Q: What is the target?

A: It is a rhodanese-like domain-containing protein from Deinococcus irradiatisoli.

Q: Here are the starting sequences.

Target: MRPEAATPPNTGPLDWGVLPDPNLLIVDLRAETLRGAEPLSALLPNPSRAVSLAEIEEGQHGLTPADGPLILICERGVRSTLAARFLRADGLEATAFPGGVPALKKT

Binder, an 81-residue minibinder: QPLYHFTPAQVRRFLRQELRANGLNPDEYPELFRLVLSILIELAQAPMSPEDLADIIAEGVDLFRYLVRRRRERRRRRRRQ

Folding the sequences together gives this model.
């Protein structure tokens, strides 16, 4: 029986229940009202920056490889998954955090 | 709460049902439906509760609505030009 061929690690969404590396920049896609009501600084030690899905789609985001690998967060992971696809197409290392902000509170 | 691996067929059925319940027609923009569906299928590869699935389906409906609005805005701009 042949061994299963090695596949590269999945570079998609983070595993459920695993917090992101605290040194990585978090891109917060949530609207201002939600960001103000539950700021990420209360949930994670990471630096964060607010950027919308629309800004990312239009290329009006100001993110560069110098910002390092990016973790994208939204309410449930749906918009951040699409945003990560856009940022990767722009040549950036970007991963969506699965489950969004509620998943941070479960860990 | 038990966690499940929801299949792509289950995700597709739930997304279509919820879109129609919200007055949206997935068949009008089949490429946008497929895009949103692919995102939800990717997220559903991780095990989740039925409540978690319902939440990502609801966000999928919101994303579909947003993408349709964006598509219609681009068509209006091109007709003016």
């Amino acid at each position: 029986m042949r061994p299963e061929a090695a596949t590269p690690p999945n570079t998609g969404p983070l595993d459920w229940g695993v917090l992101p590396d605290p040194n990585l920049l978090i891109v917060d896609l949530r609207a201002e009202t939600l960001r103000g009501a539950e700021p990420l600084s209360a949930l994670l030690p990471n630096p964060s920056r607010a950027v919308s899905l629309a800004e990312i789609e239009e290329g009006q985001h100001g993110l560069t490889p110098a910002d390092g690998p990016l973790i994208l967060i939204c309410e449930r992971g749906v918009r951040s998954t699409l945003a990560a696809r856009f940022l990767r197409a722009d040549g950036l290392e970007a991963t969506a955090f699965p489950g969004g902000v509620p998943a941070l509170k479960k860990t | 709460q038990p966690l499940y691996h929801f299949t792509p067929a289950q995700v597709r059925r739930f997304l279509r049902q919820e879109l129609r319940a919200n007055g949206l027609n997935p068949d009008e923009y089949p490429e946008l439906f497929r895009l949103v569906l692919s995102i939800l299928i990717e997220l559903a590869q991780a095990p989740m509760s039925p409540e978690d699935l319902a939440d990502i389906i609801a966000e999928g409906v919101d994303l579909f609505r947003y993408l349709v609005r964006r598509r219609r805005e681009r068509r209006r701009r091109r007709r003016r030009q």

Where do they meet?

A: The binder's second and third helices cover a site where the target's hydrophobic V78 and L82 lie among charged E75, R76, R79 and R85, with L53, E57 and E58 along one side. All structures here are computed models, and every outcome is a prediction drawn from them.

Q: How does the first trial, E51Q+I56T in the binder's third helix, fare?

A: It ranks higher than the start and becomes the best design so far. Position 51 has no steady contact either way, and T56 only grazes the target's V78, which I56 packed against. The binder's E59 gains a salt bridge and a backbone hydrogen bond to the target's R79. Perhaps the smaller threonine lets it settle, though neither mutation is tested alone.

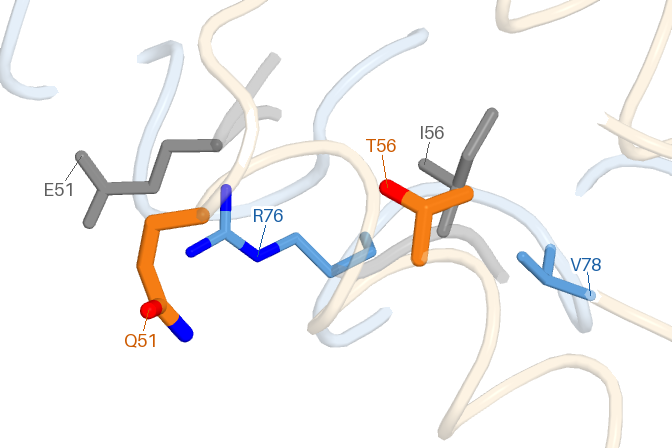
I56T and E51Q near the target's R76 and V78, with old side chains gray, new ones orange and target residues blue. Only one of the repeated predictions is pictured each time, with dashes for its possible hydrogen bonds; only those that persist from model to model count as bonds in the text.

Q: What about E59D+G60L+Y66V+R70H?

A: This ranks far lower, and the binder shifts. The shorter D59 loses the bonds to the target's R76 and R79, while L60 presses on its V78. V66 and H70 give up contacts with the target's L53, A54, E57 and E58. Any of these changes could contribute.

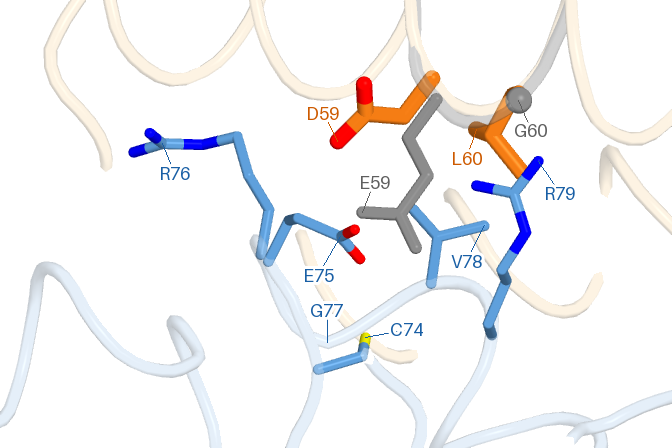
E59D and G60L beside target residues C74 to R79.

Q: And E42G+S49T?

A: The pair ranks higher and is carried forward. Glycine removes the second helix's salt bridge to the target's R85, and loop position 49 stays out of contact. The binder's L35 and I39 stop packing on the target's L82, while the binder's R74 gains a salt bridge to the target's E57. That trade may help, and the R85 bridge appears dispensable.

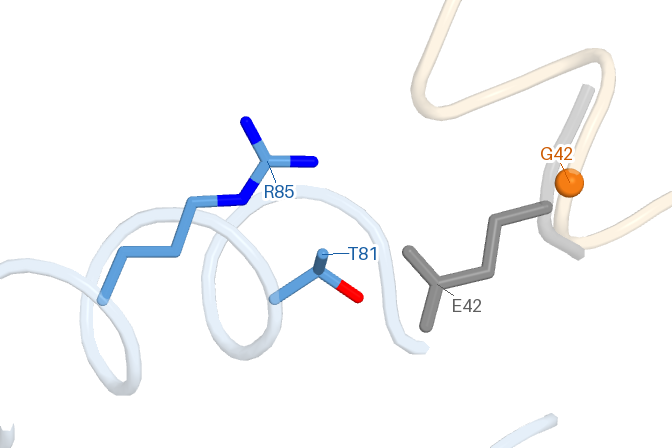
E42G near the target's T81 and R85.

Q: What does L35W+D52Y do?

A: It ranks far lower. W35 adds packing on the target's L82 and F86, but neutral Y52 gives up salt bridges to its R76 and K106, and the binder's E59 loses the target's R79. The new contacts, including a hydrogen bond from Y52 to the target's G99 backbone, seemingly cannot replace those charge pairs.

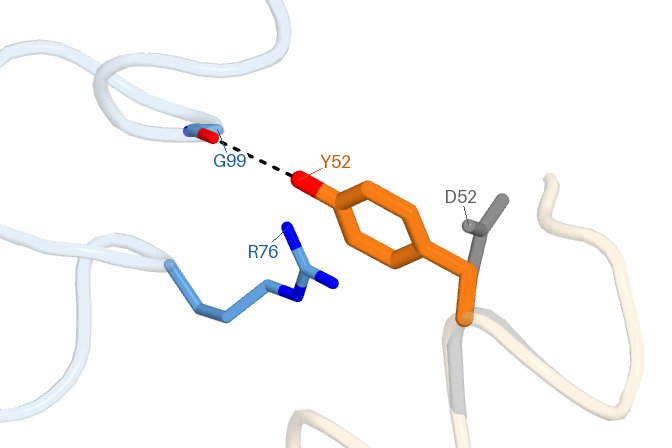
D52Y near the target's R76 and G99, with the old binder laid onto the new pose.

Q: How about Q1P+D52E?

A: The ranking is about the same, so neither is kept. Position 1 has no steady contact. E52 remains acidic and paired with the target's K106, which may be enough, although the binder's positions 52 and 55 both lose salt bridges to the target's R76.

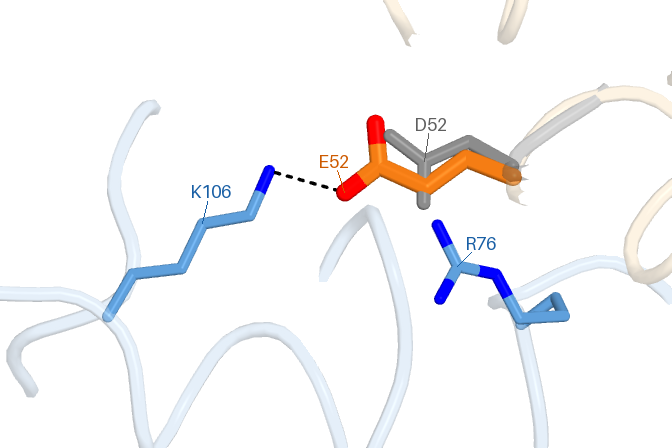
D52E with the target's R76 and K106.

Q: Where does L43K+D55I+Y66F+L67H land?

A: Far lower, with no reliable binding pose. Lysine puts a charge where L43 packed on the target's G77, V78 and P98. I55 cannot form a salt bridge to the target's R76, and F66 lacks the hydroxyl for bonding to its E57. L67 only brushed the target. No single cause can be separated.

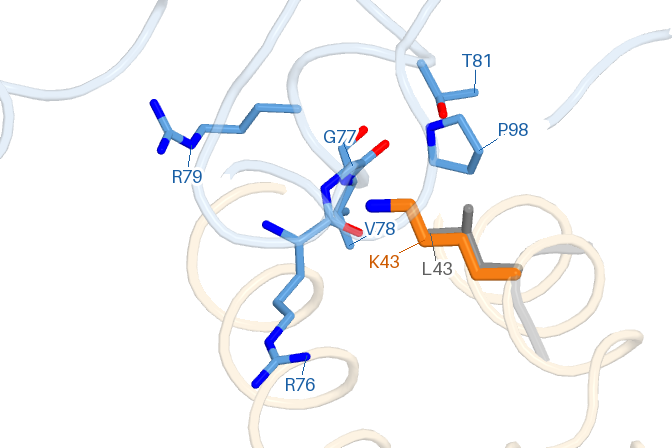
L43K near the target's G77, V78 and P98, with the variant laid onto the earlier pose.

Q: What happens with L40M+E59W?

A: The design ranks far lower and has no dependable placement. L40 packed on the target's V78, which methionine might also manage. Bulky tryptophan seems the likelier problem, since it cannot reproduce E59's bonds to the target's R79 and R76 backbone.

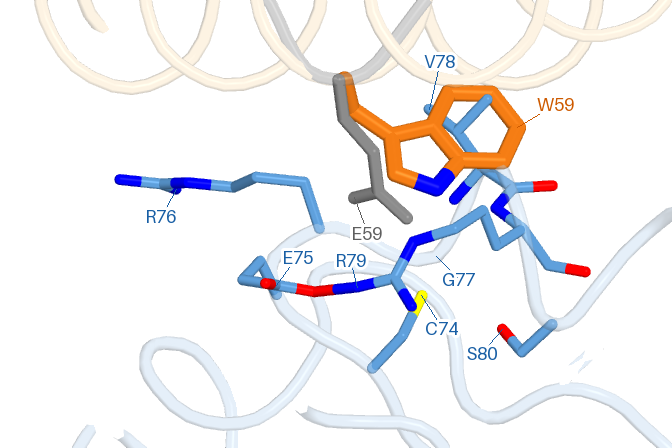
E59W beside target residues C74 to S80, with the variant laid onto the earlier pose.

Q: And I39W+E59K?

A: These rank far lower too, leaving the pose uncertain. Tryptophan may crowd the spot where I39 met the target's V78 and T81, and lysine brings positive charge toward its R79.

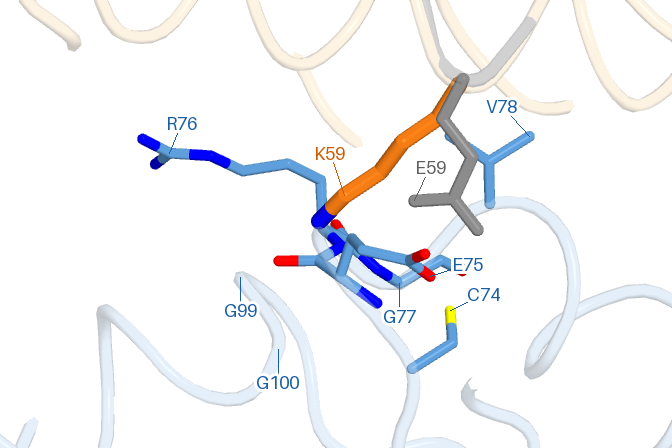
E59K near target residues C74 to V78, with the variant laid onto the earlier pose.

Q: What comes of Y4I+D52E+I57V+R77G?

A: The set ranks higher and becomes the best design so far. Binder positions 4, 57 and 77 have no steady target contact before or after. E52 again keeps the target's K106, while the salt bridges to its R76 disappear. D52E made little difference alongside Q1P, so the other mutations may matter more, but the contacts do not explain the gain.

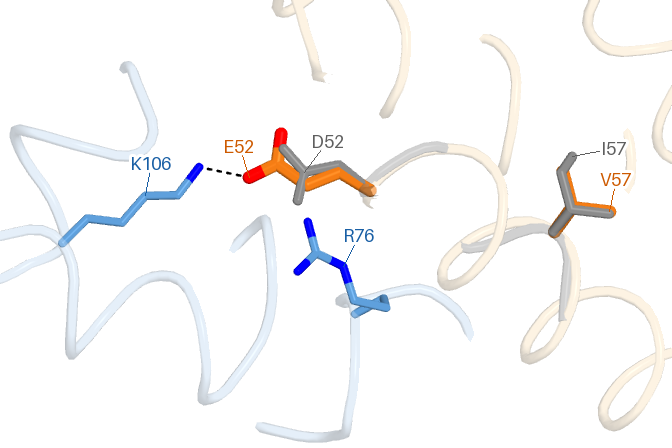
D52E and I57V, shown with the target's R76 and K106.

Q: How does I39M+G60Y compare?

A: It ranks far lower, without a trustworthy pose. Flexible methionine replaces I39's branched contact with the target's V78 and T81. G60 sits just beside that valine, so tyrosine may not fit. Leucine there also appeared in a design that fell sharply.

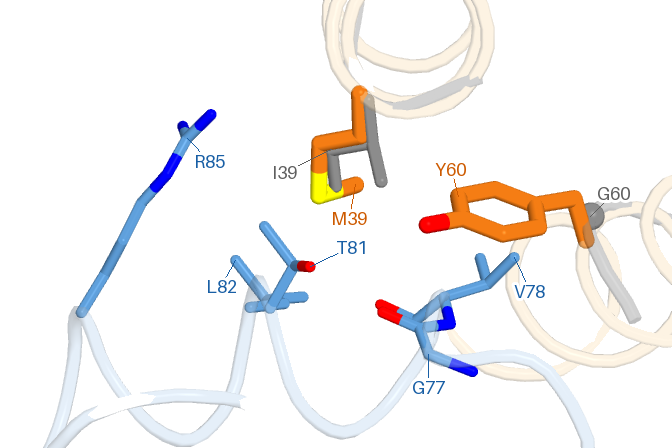
I39M and G60Y near the target's V78, T81 and L82, with the variant laid onto the earlier pose.

Q: What about I39D+L43Q?

A: That ranks lower. D39 still touches the target's V78 and T81. Q43 hydrogen-bonds to the target's T81 and G77 backbone, but loses leucine's packing on V78 and P98. Polar groups probably suit this hydrophobic patch less well, even when they find partners.

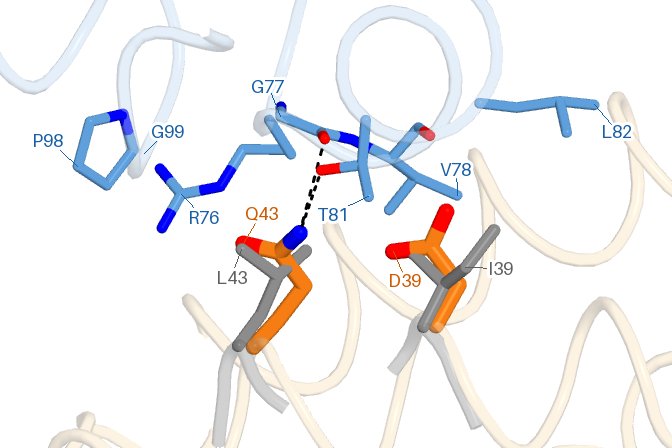
L43Q and I39D around the target's G77, V78, T81 and P98.

Q: And E59Q+L63N?

A: The result ranks far lower. Q59 hydrogen-bonds to the target's E75, replacing a like-charge encounter, but loses the salt bridge to its R79. Polar N63 keeps the target's V78 and lets go of L82. Both the lost charge and the thinner hydrophobic cover could matter.

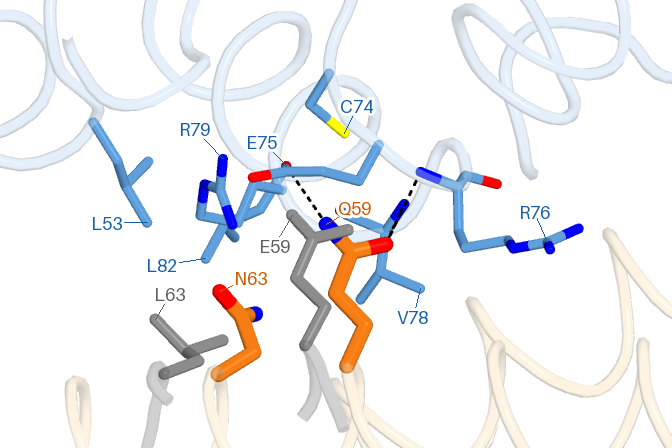
E59Q and L63N near the target's E75, V78, R79 and L82.

Q: What does L43V+E59A give?

A: A far lower rank. The shorter V43 hardly reaches the target, and A59 packs on the target's R76 and V78 without any of glutamate's polar bonds. Reach appears useful, though the two effects are not separated.

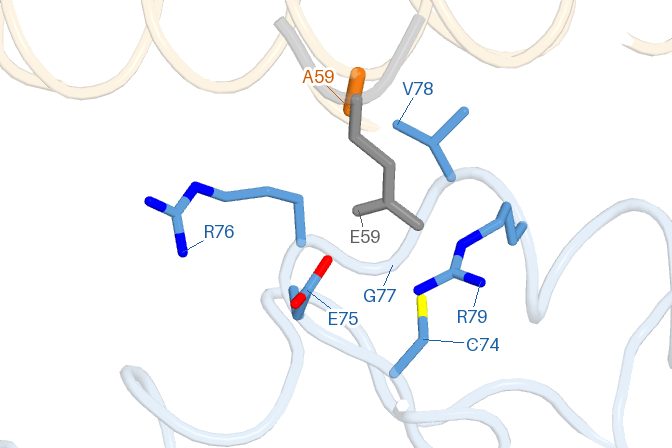
E59A beside target residues C74 to R79.

Q: How does S38D+E52D do?

A: Its rank is essentially unchanged, and the best design so far stays. D38 loses serine's faint touch on the target's R85. The binder's D52 and D55 regain salt bridges to the target's R76 with no evident benefit, suggesting that either acid serves at 52.

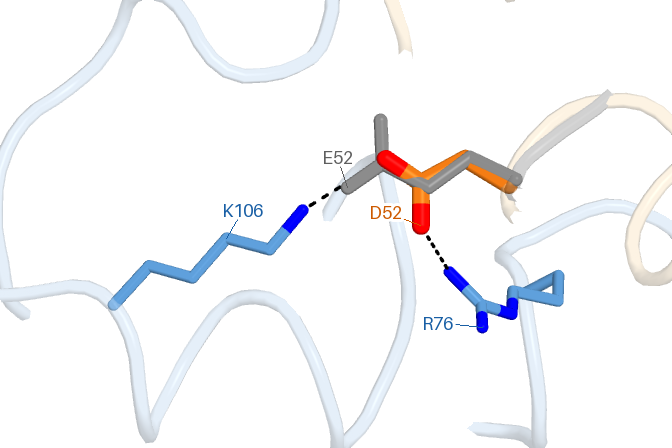
E52D with the target's R76 and K106.

Q: What about E59R+L67E?

A: It ranks far lower, and no convincing pose emerges. Arginine at 59 would face the target's R79 with like charge, while E67 puts an acid near its hydrophobic L82.

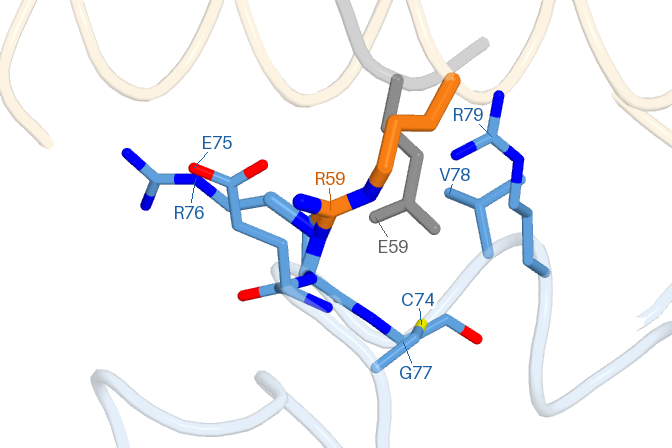
E59R beside target residues C74 to R79.

Q: And L40F+D55F?

A: Together they rank far lower. F40 loses leucine's packing on the target's V78. F55 packs on the target's R76, as aspartate did, but no longer offers a complementary charge. The binder's L35 and I39 regain the target's L82, apparently without compensating.

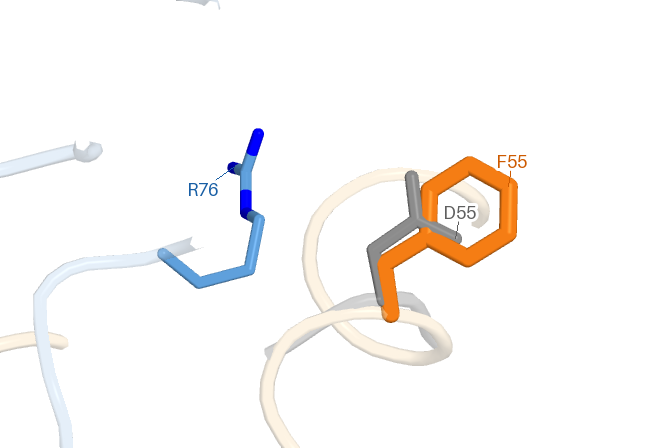
D55F against the target's R76.

Q: What follows from E59R+Y66Q?

A: The design ranks far lower, with its placement unresolved. Charge reversal at 59 again removes the partner of the target's R79, and glutamine lacks the ring that rested on its L53 and A54.

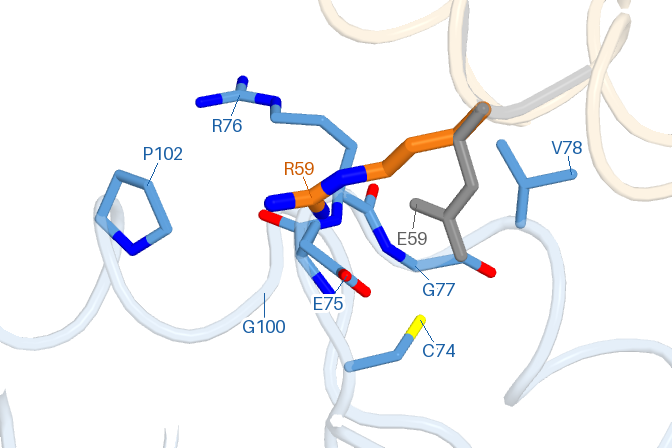
E59R near target residues C74 to V78, with the variant laid onto the earlier pose.

Q: Which design is best overall?

A: The one from the ninth trial, carrying Y4I+E42G+S49T+E51Q+D52E+I56T+I57V+R77G. It ranks far higher than the start, and its predicted interface is confident.

Final sequence: QPLIHFTPAQVRRFLRQELRANGLNPDEYPELFRLVLSILIGLAQAPMTPQELADTVAEGVDLFRYLVRRRRERRRGRRRQ

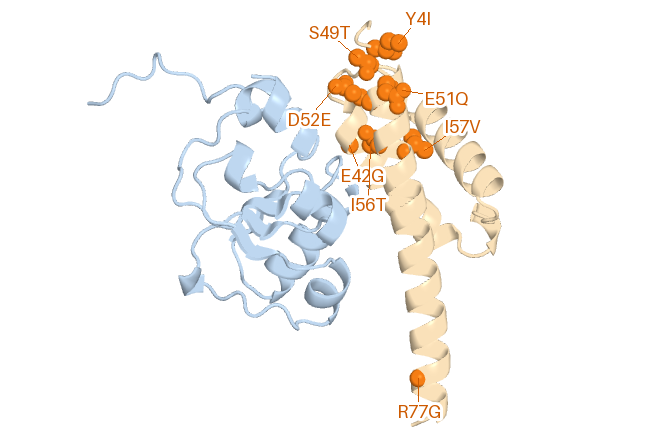
The whole final complex, with the target pale blue, the binder pale orange and side chains that differ from the start as orange spheres.

Q: What does this target want from a binder?

A: The predictions favor glutamate at binder position 59, pairing with the target's R79 and bonding to the R76 and R79 backbones. Every replacement ranks far lower, though always alongside other mutations. Around the target's V78, they favor the binder's aliphatic I39, L40, L43 and L63, with a small residue at 56 and glycine at 60.

At the edges, the models favor an acid at binder position 52 for the target's K106, and D55 beside its R76. The binder's Y66 covers the target's L53 and A54 and bonds to E57, while the binder's R70 and R74 meet the target's acidic E57 and E58.

The predictions argue against shortening, neutralizing or reversing E59, and against placing polar groups or large rings against the target's V78. Extra contacts alone do not reliably raise the rank.